# Reading the interface of a minibinder and a cyclic nucleotide-binding domain

The starting design is a 66-residue, three-helix minibinder set against a cyclic nucleotide-binding domain-containing protein from Adonisia turfae.

Target sequence: METLNLFIHPADFVTVNAGDIIFEQDQVSETLYVLIEGEVVIQRDGENMVTLGPKTILGEMAILENRPHFASAIAKTICQLIPISQERFRFLVEQTPNFAFDMMAMMAERLHQMNIKAIEA

Starting binder: SEEMREHAREIARLALEIIEEAKEEGEADADDLEELFSQWSEILDILNSDELNEEDIAKMYAYLMA

Modelled complex:
């Protein structure tokens, strides 16, 4: 989480409105995003799968695995995002090893939050 | 789907391999790496179990691939 702050620059913020599409399912993209504020719905084949809150990264796996986006990311509320180019992302992974570990921790935390909810249901 | 479950397992296994290699090479804080290893080990255990239905697998995969 601490290395996520390397991206947070107010001049880089992009605002999207509720209902705006951040990226679409099956889109090939060279940009990923940091979600600073707001909520984003992950939708696949017309079905809402999960909702992601602030302080997370979107679209990184498509870049890492060099494949189209698995799902659409649609703003549920007004959101503030920081777009990150594929080139900048790869540079940070190469030059800042702890960044990769922080990303892995963020992903694990998201999955654990989902698992707690599934167990309680 | 079984394809999503297996892909999620592959990602978890890779994460564990990267974490173990980093621990052996001293690339980061040892306590942080140990906690990270524990988190991903738990995720892989869940993926190897029968505790999740197809809907839960799809949600887990969507979190992972978002």
């Amino acid at each position: 989480m601490e290395t996520l702050n390397l991206f947070i620059h107010p001049a880089d913020f992009v605002t999207v409105n509720a209902g705006d599409i951040i990226f679409e399912q099956d889109q090939v993209s060279e940009t990923l995003y940091v979600l600073i504020e707001g909520e984003v719905v992950i939708q696949r084949d017309g079905e809402n799968m999960v909702t992601l809150g602030p302080k997370t990264i979107l679209g990184e796996m498509a870049i890492l695995e060099n494949r189209p986006h698995f799902a659409s990311a649609i703003a549920k509320t007004i959101c503030q995002l920081i777009p990150i180019s594929q080139e900048r992302f790869r540079f940070l992974v190469e030059q800042t090893p702890n960044f990769a570990f922080d990303m892995m921790a963020m992903m694990a935390e998201r999955l654990h939050q989902m698992n707690i909810k599934a167990i309680e249901a | 789907s079984e394809e999503m479950r297996e892909h999620a397992r592959e990602i978890a296994r890779l994460a564990l391999e990267i974490i173990e290699e980093a621990k052996e090479e001293g690339e980061a804080d040892a306590d942080d790496l140990e906690e990270l290893f524990s988190q991903w080990s738990e995720i892989l255990d869940i993926l190897n179990s029968d505790e999740l239905n197809e809907e839960d697998i799809a949600k887990m995969y969507a979190y992972l691939m978002a």

Binder helices 1 and 2 lie along a helical stretch of the target that includes F101, M104, A108 and L111. Helix 3 reaches target M114, the strand residues M49, V50 and L52, and the loop residue F70. All structures and binding changes here come from computation, and none is confirmed by measurement.

Each candidate is made from the incumbent, the best design so far, and compared with it. Replacements always refer to the binder.

## 1. I43V/L64F

Problem: What happens when I43V shortens a side chain in helix 2 and L64F enlarges one in helix 3?

Solution: The predicted effect is negative. In the incumbent, binder I43 rests against target A108, L111 and H112, while binder L64 only grazes target E60, M61, M107 and L111. The candidate cannot be placed reliably. Valine may leave a gap or phenylalanine may crowd its neighbours, but the pair cannot be separated.

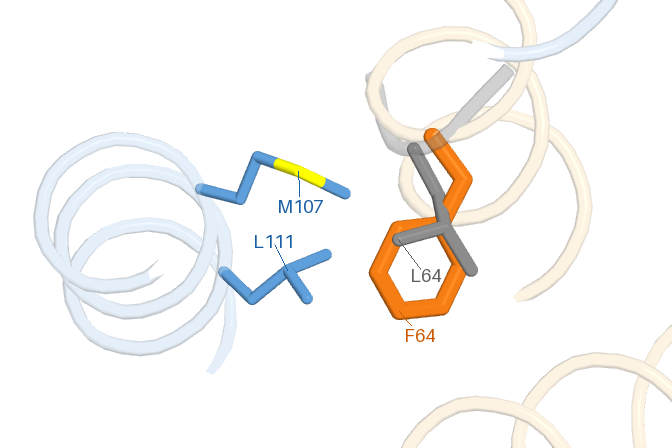
L64F near target M107 and L111, with the old side chain gray, the new one orange and target residues blue. These views use one predicted model apiece and draw its polar contacts as dashes; the text counts only contacts that most of the models share.

## 2. E42P/A66Q

Problem: How does the design fare with E42P in helix 2 and A66Q at the C-terminus?

Solution: It is predicted to bind more tightly and becomes the incumbent. Binder position 42 stays peripheral, brushing target I119 instead of H112, while binder I46 gains target A118 and I119. Proline may reshape the helix. Binder Q66 retains contact with target I42, reaches L52, and hydrogen-bonds with G59 and H69. Either replacement could be responsible.

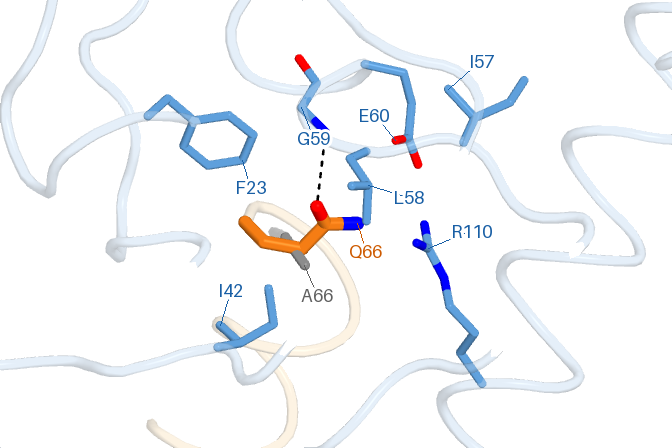
A66Q among target I42, G59 and R110.

## 3. M65H

Problem: Can histidine stand in for methionine near the end of helix 3?

Solution: M65H is predicted to destabilize the complex severely. Binder M65 lies against target M61, and the candidate has no dependable pose. A rigid, polar ring probably suits this greasy contact less well than a flexible methionine.

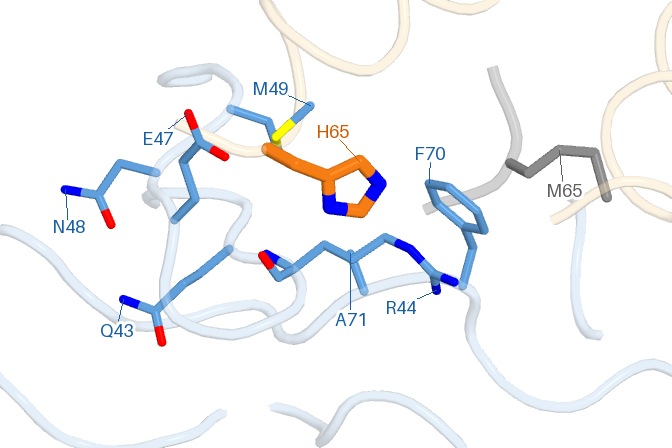
M65H, overlaid on the earlier pose, with target R44, M49 and F70.

## 4. L64K

Problem: What does a positive charge, L64K, do in helix 3?

Solution: The candidate is far inferior by the score. Binder L64 now nestles against target M107 and L111, whereas the lysine version yields no trustworthy placement. Burying a charge among these nonpolar side chains is likely to be costly.

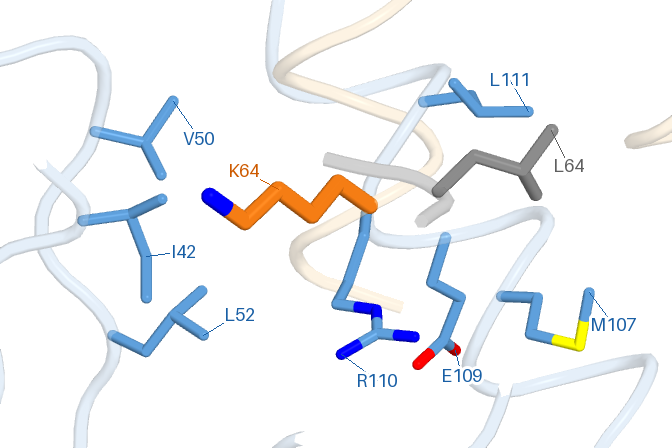
L64K, overlaid on the earlier pose, with target M107, R110 and L111.

## 5. M60S

Problem: Does helix 3 benefit from the small, polar side chain of M60S?

Solution: Much weaker binding is predicted. Binder M60 spans target L111, M114 and I119, and with serine the binding mode becomes uncertain. Serine presumably lacks both the reach and the oily surface to cover this patch.

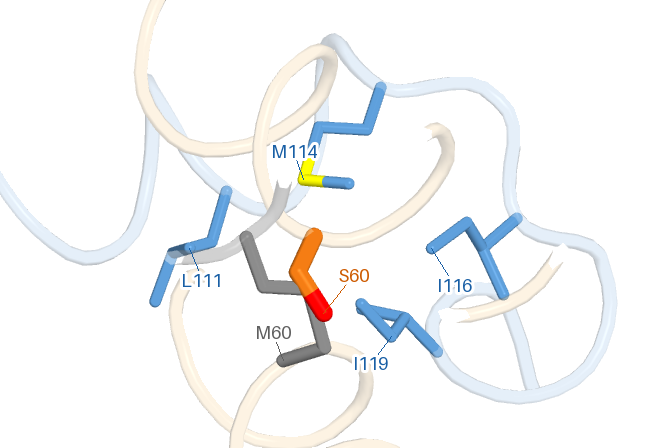
M60S, overlaid on the earlier pose, with target L111, M114 and I119.

## 6. A15F

Problem: What follows when A15F adds an aromatic ring to helix 1?

Solution: The replacement is predicted to stabilize the complex and is carried forward. Binder A15 hardly reaches target M104, but F15 sits against both M104 and M107. Methionines mould well around aromatic rings, so filling this space plausibly outweighs the contact lost between binder L64 and target L111.

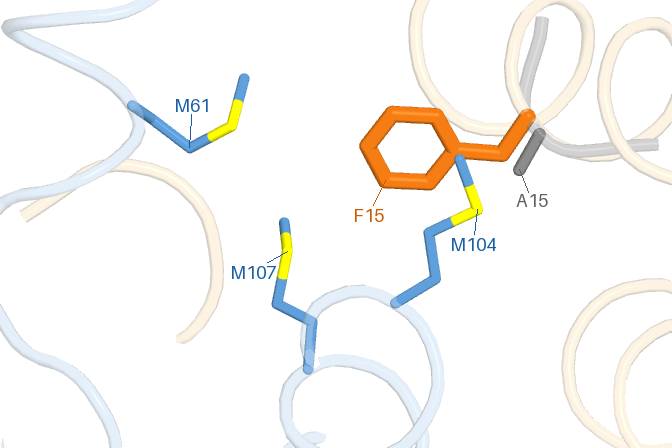
A15F beside target M61, M104 and M107.

## 7. I11K/A62L

Problem: How do I11K in helix 1 and A62L in helix 3 work together?

Solution: Their predicted effect is strongly negative. In the incumbent, binder I11 meets target M61 and binder A62 meets target M49. No reliable pose emerges for the candidate. Charge at a nonpolar contact is one possible cause and added bulk is another, and this comparison cannot distinguish them.

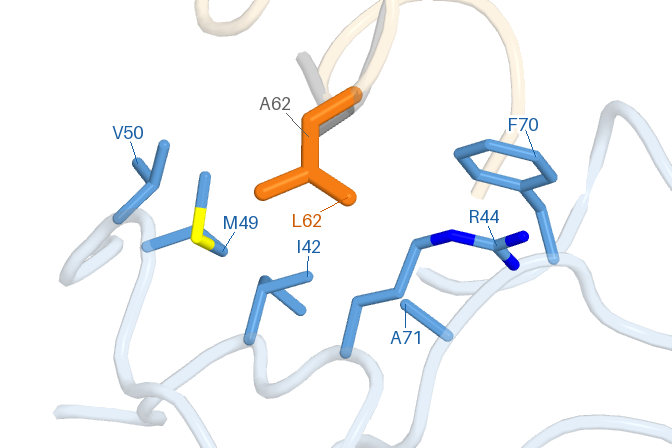
A62L among target I42, R44, M49, V50 and F70.

## 8. Q66A

Problem: What if Q66A returns the C-terminal residue to alanine?

Solution: The candidate is superior by the score and takes over as incumbent. Binder A66 gives up target L52 and H69 but keeps I42 and bonds to G59 backbone to backbone. Binder A62 gains target V50 and binder M65 gains target F70, while binder H7 and M60 lose target R67 and I119, respectively. A small terminal residue may let helix 3 settle better. This also suggests that E42P drove the gain in candidate 2.

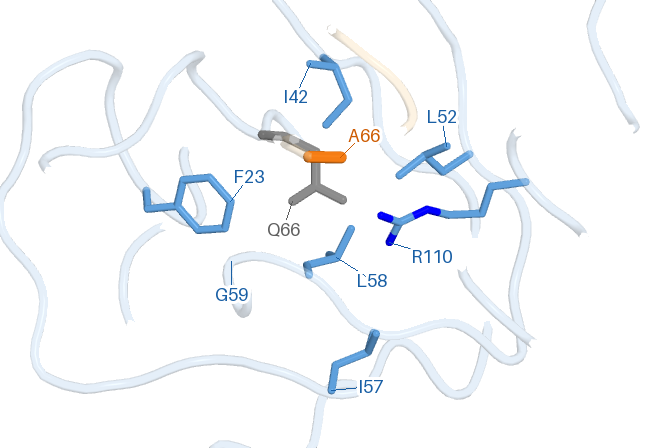
Q66A among target I42, L52 and G59.

## 9. Y61F/A62G

Problem: Where does trimming two neighbours in helix 3, with Y61F/A62G, lead?

Solution: The candidate is predicted to bind far more weakly. Binder F61 meets target F70 just as tyrosine does. Binder A62, however, rests on target M49 and V50, whereas glycine merely skims M49 and F70. Glycine removes nonpolar surface and tends to loosen helices, making it the likelier cause, though the missing tyrosine hydroxyl may also matter.

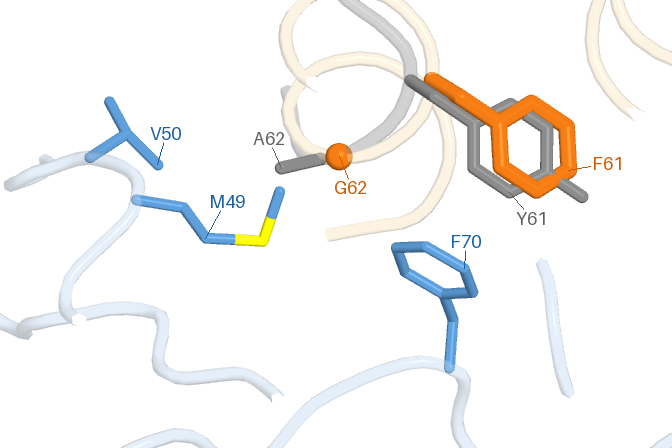
Y61F/A62G with target M49, V50 and F70.

## 10. Y63E

Problem: What comes of exchanging a ring for an acid in helix 3, as Y63E does?

Solution: The exchange is predicted to destabilize the complex. Binder E63 keeps tyrosine's contacts with target L52, R110, L111 and M114, including the backbone hydrogen bond to R110. Binder positions 62 and 63 both lose target V50, although binder M60 regains target I119. Despite the nearby arginine, this largely nonpolar site appears to prefer a broad ring.

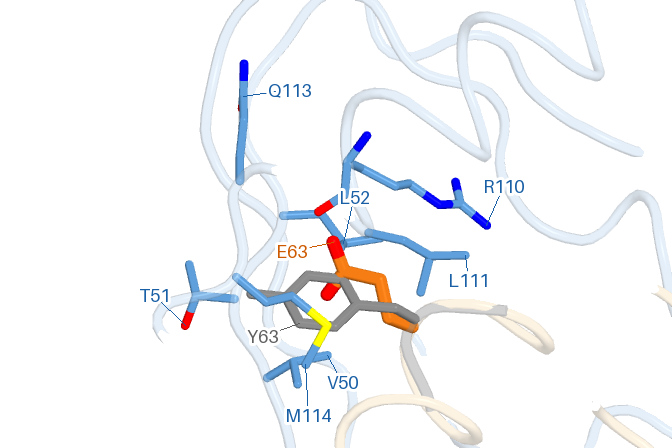
Y63E among target V50, L52, R110, L111 and M114.

## 11. L64M

Problem: How does L64M, one hydrophobic side chain for another, compare?

Solution: It is inferior by the score. Binder M64 still touches target L111, but the backbone hydrogen bond from this position to target R110 disappears. A new bond between binder H7 and target R67 does not compensate. Since candidates with lysine and phenylalanine here also fall short, leucine's compact, branched shape may matter along with its hydrophobicity.

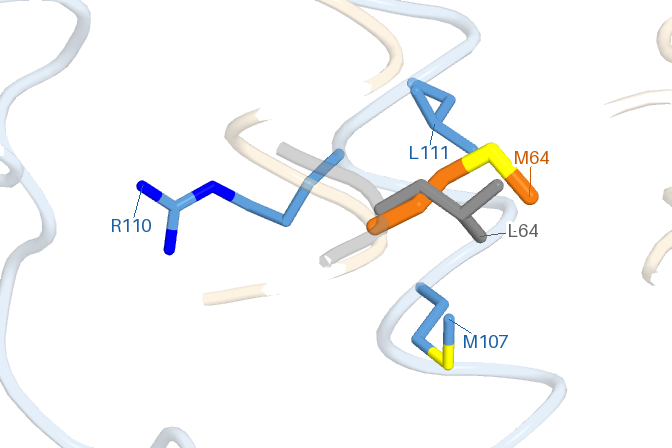
L64M with target M107, R110 and L111.

## 12. L36F

Problem: What does an aromatic ring bring to helix 2 in L36F?

Solution: The predicted effect is sharply negative. Binder L36 fits against target F101, M104 and A105, and the phenylalanine candidate cannot be positioned with any certainty. Leucine probably fills this space already, leaving little room for a ring.

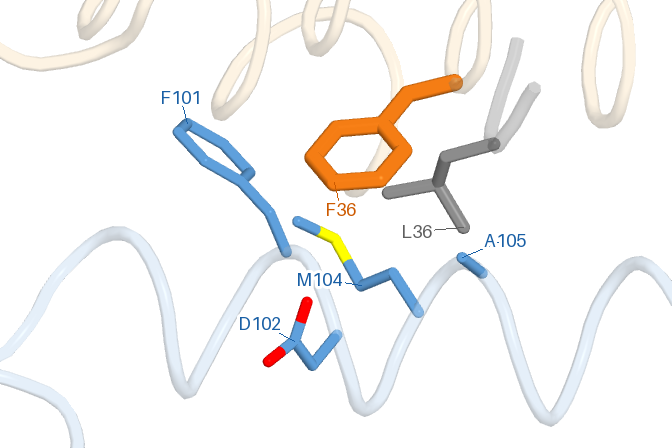
L36F with target F101, M104 and A105.

## 13. F15Y

Problem: What difference does the hydroxyl of F15Y make in helix 1?

Solution: The candidate is predicted to bind more weakly. Binder Y15 retains target M104 but loses M107. Binder L64 picks up target M107, while binder I46 loses target I119. The hydroxyl may displace the ring from its place between the methionines, so this site seems to favor bulk that is wholly nonpolar.

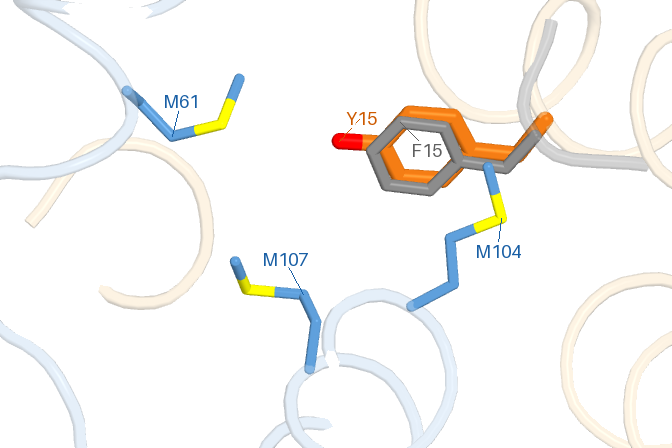
F15Y beside target M61, M104 and M107.

## 14. D56I

Problem: What results when D56I swaps an acid in helix 3 for a hydrophobic residue?

Solution: The predicted effect is negative. Binder D56 only brushes target M114, and isoleucine makes a real contact with target I119. Yet binder I46, M60 and A62 lose target A118, L111 and V50, respectively. The local gain seems to come at the price of a poorer fit elsewhere.

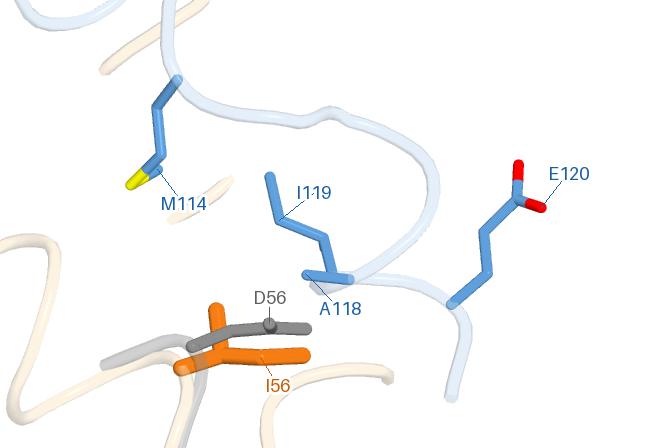
D56I near target M114, A118 and I119.

## 15. K59M/A62L

Problem: How does helix 3 respond to K59M together with A62L?

Solution: The pair is predicted to stabilize the complex, making this the new incumbent. Binder M59 keeps target M114 and relinquishes V50. Binder L62 extends beyond alanine's partners, target M49 and V50, to I42, R44 and F70. Binder Q39 also gains a hydrogen bond to target E109, and binder A66 meets target R110.

Leucine appears to fill a hollow by the target's strands, though neither replacement is tested alone. Its acceptance here casts suspicion on I11K in candidate 7.

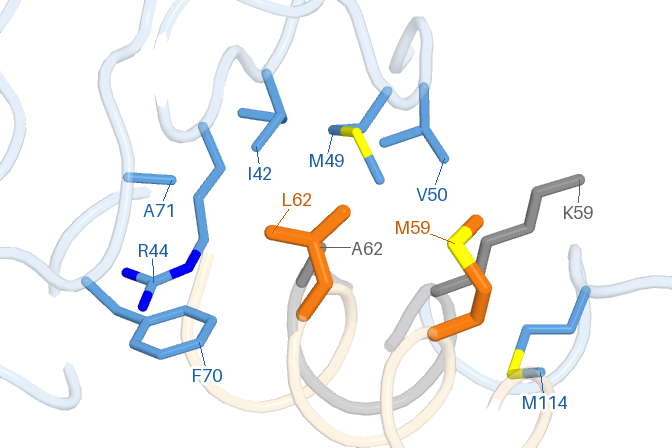
K59M/A62L with target I42, R44, M49, V50, F70 and M114.

## 16. M59I/L62I

Problem: What if M59I/L62I puts isoleucine at both of those positions?

Solution: The predicted effect is about neutral, and the incumbent stays. Binder I59 and I62 keep the same target partners, although binder Q39 loses its bond to target E109 and binder W40 loses side-chain packing with target M104. These two sites seem to tolerate different shapes of sizeable aliphatic side chain.

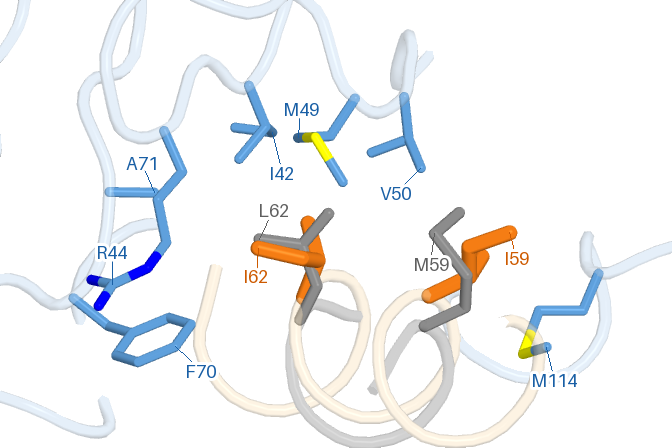
M59I/L62I with target I42, M49, V50, F70 and M114.

## 17. A28S

Problem: What does A28S contribute in the loop between helices 1 and 2?

Solution: Predicted binding is essentially unchanged, so the incumbent remains. Binder S28 preserves alanine's contact with target F101 and adds a hydrogen bond to N98, while the bond from binder Q39 to target E109 is lost. A hydrogen bond at the rim competes with water and may be worth little.

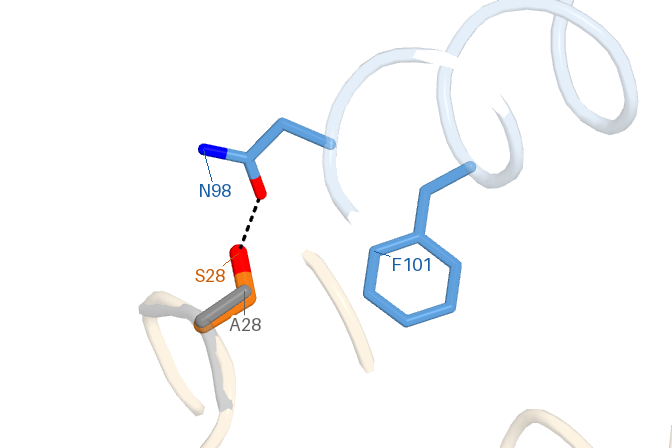
A28S with target N98 and F101.

## 18. F15A/M59K

Problem: How does the design fare when F15A/M59K restores two starting residues?

Solution: It is far inferior by the score. Binder A15 loses target M107 and scarcely reaches M104, while binder K59 only grazes target M114. Binder Q39, L62 and Y63 also lose target E109, R44 and L111, respectively. Candidate 6 suggests that removing the ring contributes, but lysine's share is unresolved.

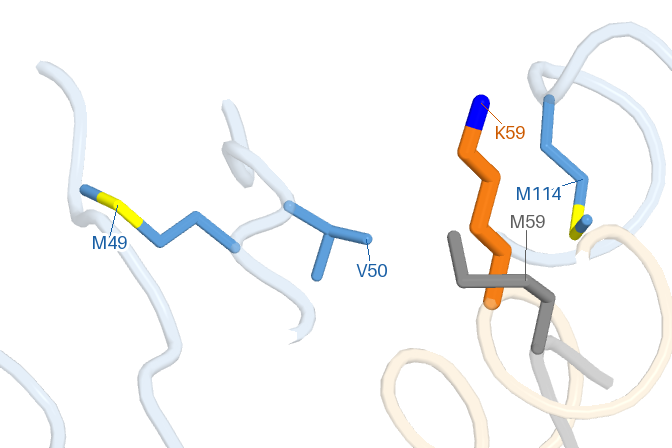
M59K near target M49, V50 and M114.

## 19. H7Y/I43Y

Problem: What do two tyrosines do, H7Y in helix 1 and I43Y in helix 2?

Solution: They are predicted to destabilize the complex greatly. In the incumbent, binder H7 hydrogen-bonds to target E65, and binder I43 sits against target A108, L111 and H112. The candidate has no convincing pose. Tyrosine could disrupt the polar pairing, overfill the isoleucine site, or both.

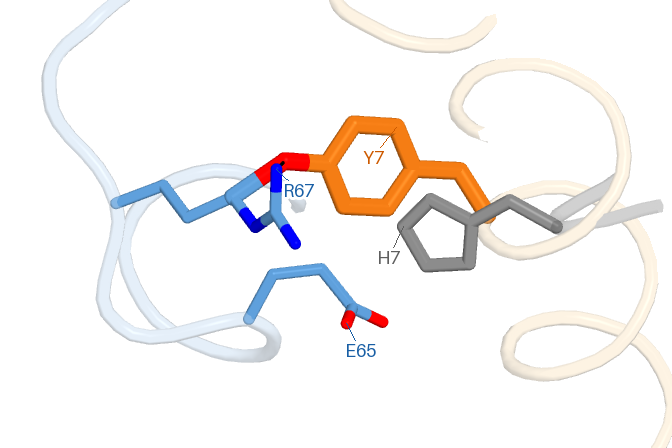
H7Y near target E65 and R67.

## What this target wants

The best design overall is candidate 15, which carries A15F/E42P/K59M/A62L. It is far superior to the start by the score, and its interface is modelled with confidence.

Final binder: SEEMREHAREIARLFLEIIEEAKEEGEADADDLEELFSQWSPILDILNSDELNEEDIAMMYLYLMA

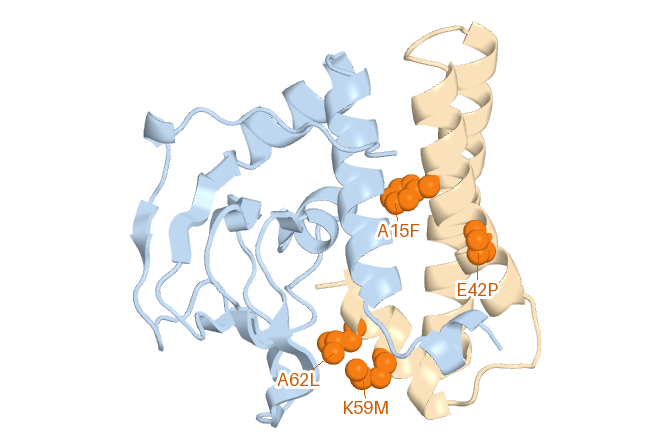
The final complex, with the target pale blue, the binder pale orange and side chains that differ from the start as orange spheres.

The predictions favor a closely fitted, mostly nonpolar interface. Against the target's helical face, they favor phenylalanine at binder position 15, covering target M104 and M107, and leucine at 36. Binder W40 and I43 sit centrally on this face, although W40 is never varied and I43 changes only in pairs.

Helix 3 carries much of the rest. The predictions favor methionine at binder positions 60 and 65, tyrosine at 63, leucine at 64 and a small alanine at 66. Leucine or isoleucine at 62, facing the target's strands, works alongside methionine or isoleucine at 59. Proline at binder position 42 appears helpful, perhaps indirectly.

The predictions argue against polar or charged replacements at binder positions 15, 60, 63, 64 and 65, a ring at 36 and, less certainly, lysine at 11 or glycine at 62. An extra contact at the edge, as at binder position 28 or 56, brings no predicted gain. Added bulk is favored where there seems to be room for it and the surrounding fit survives.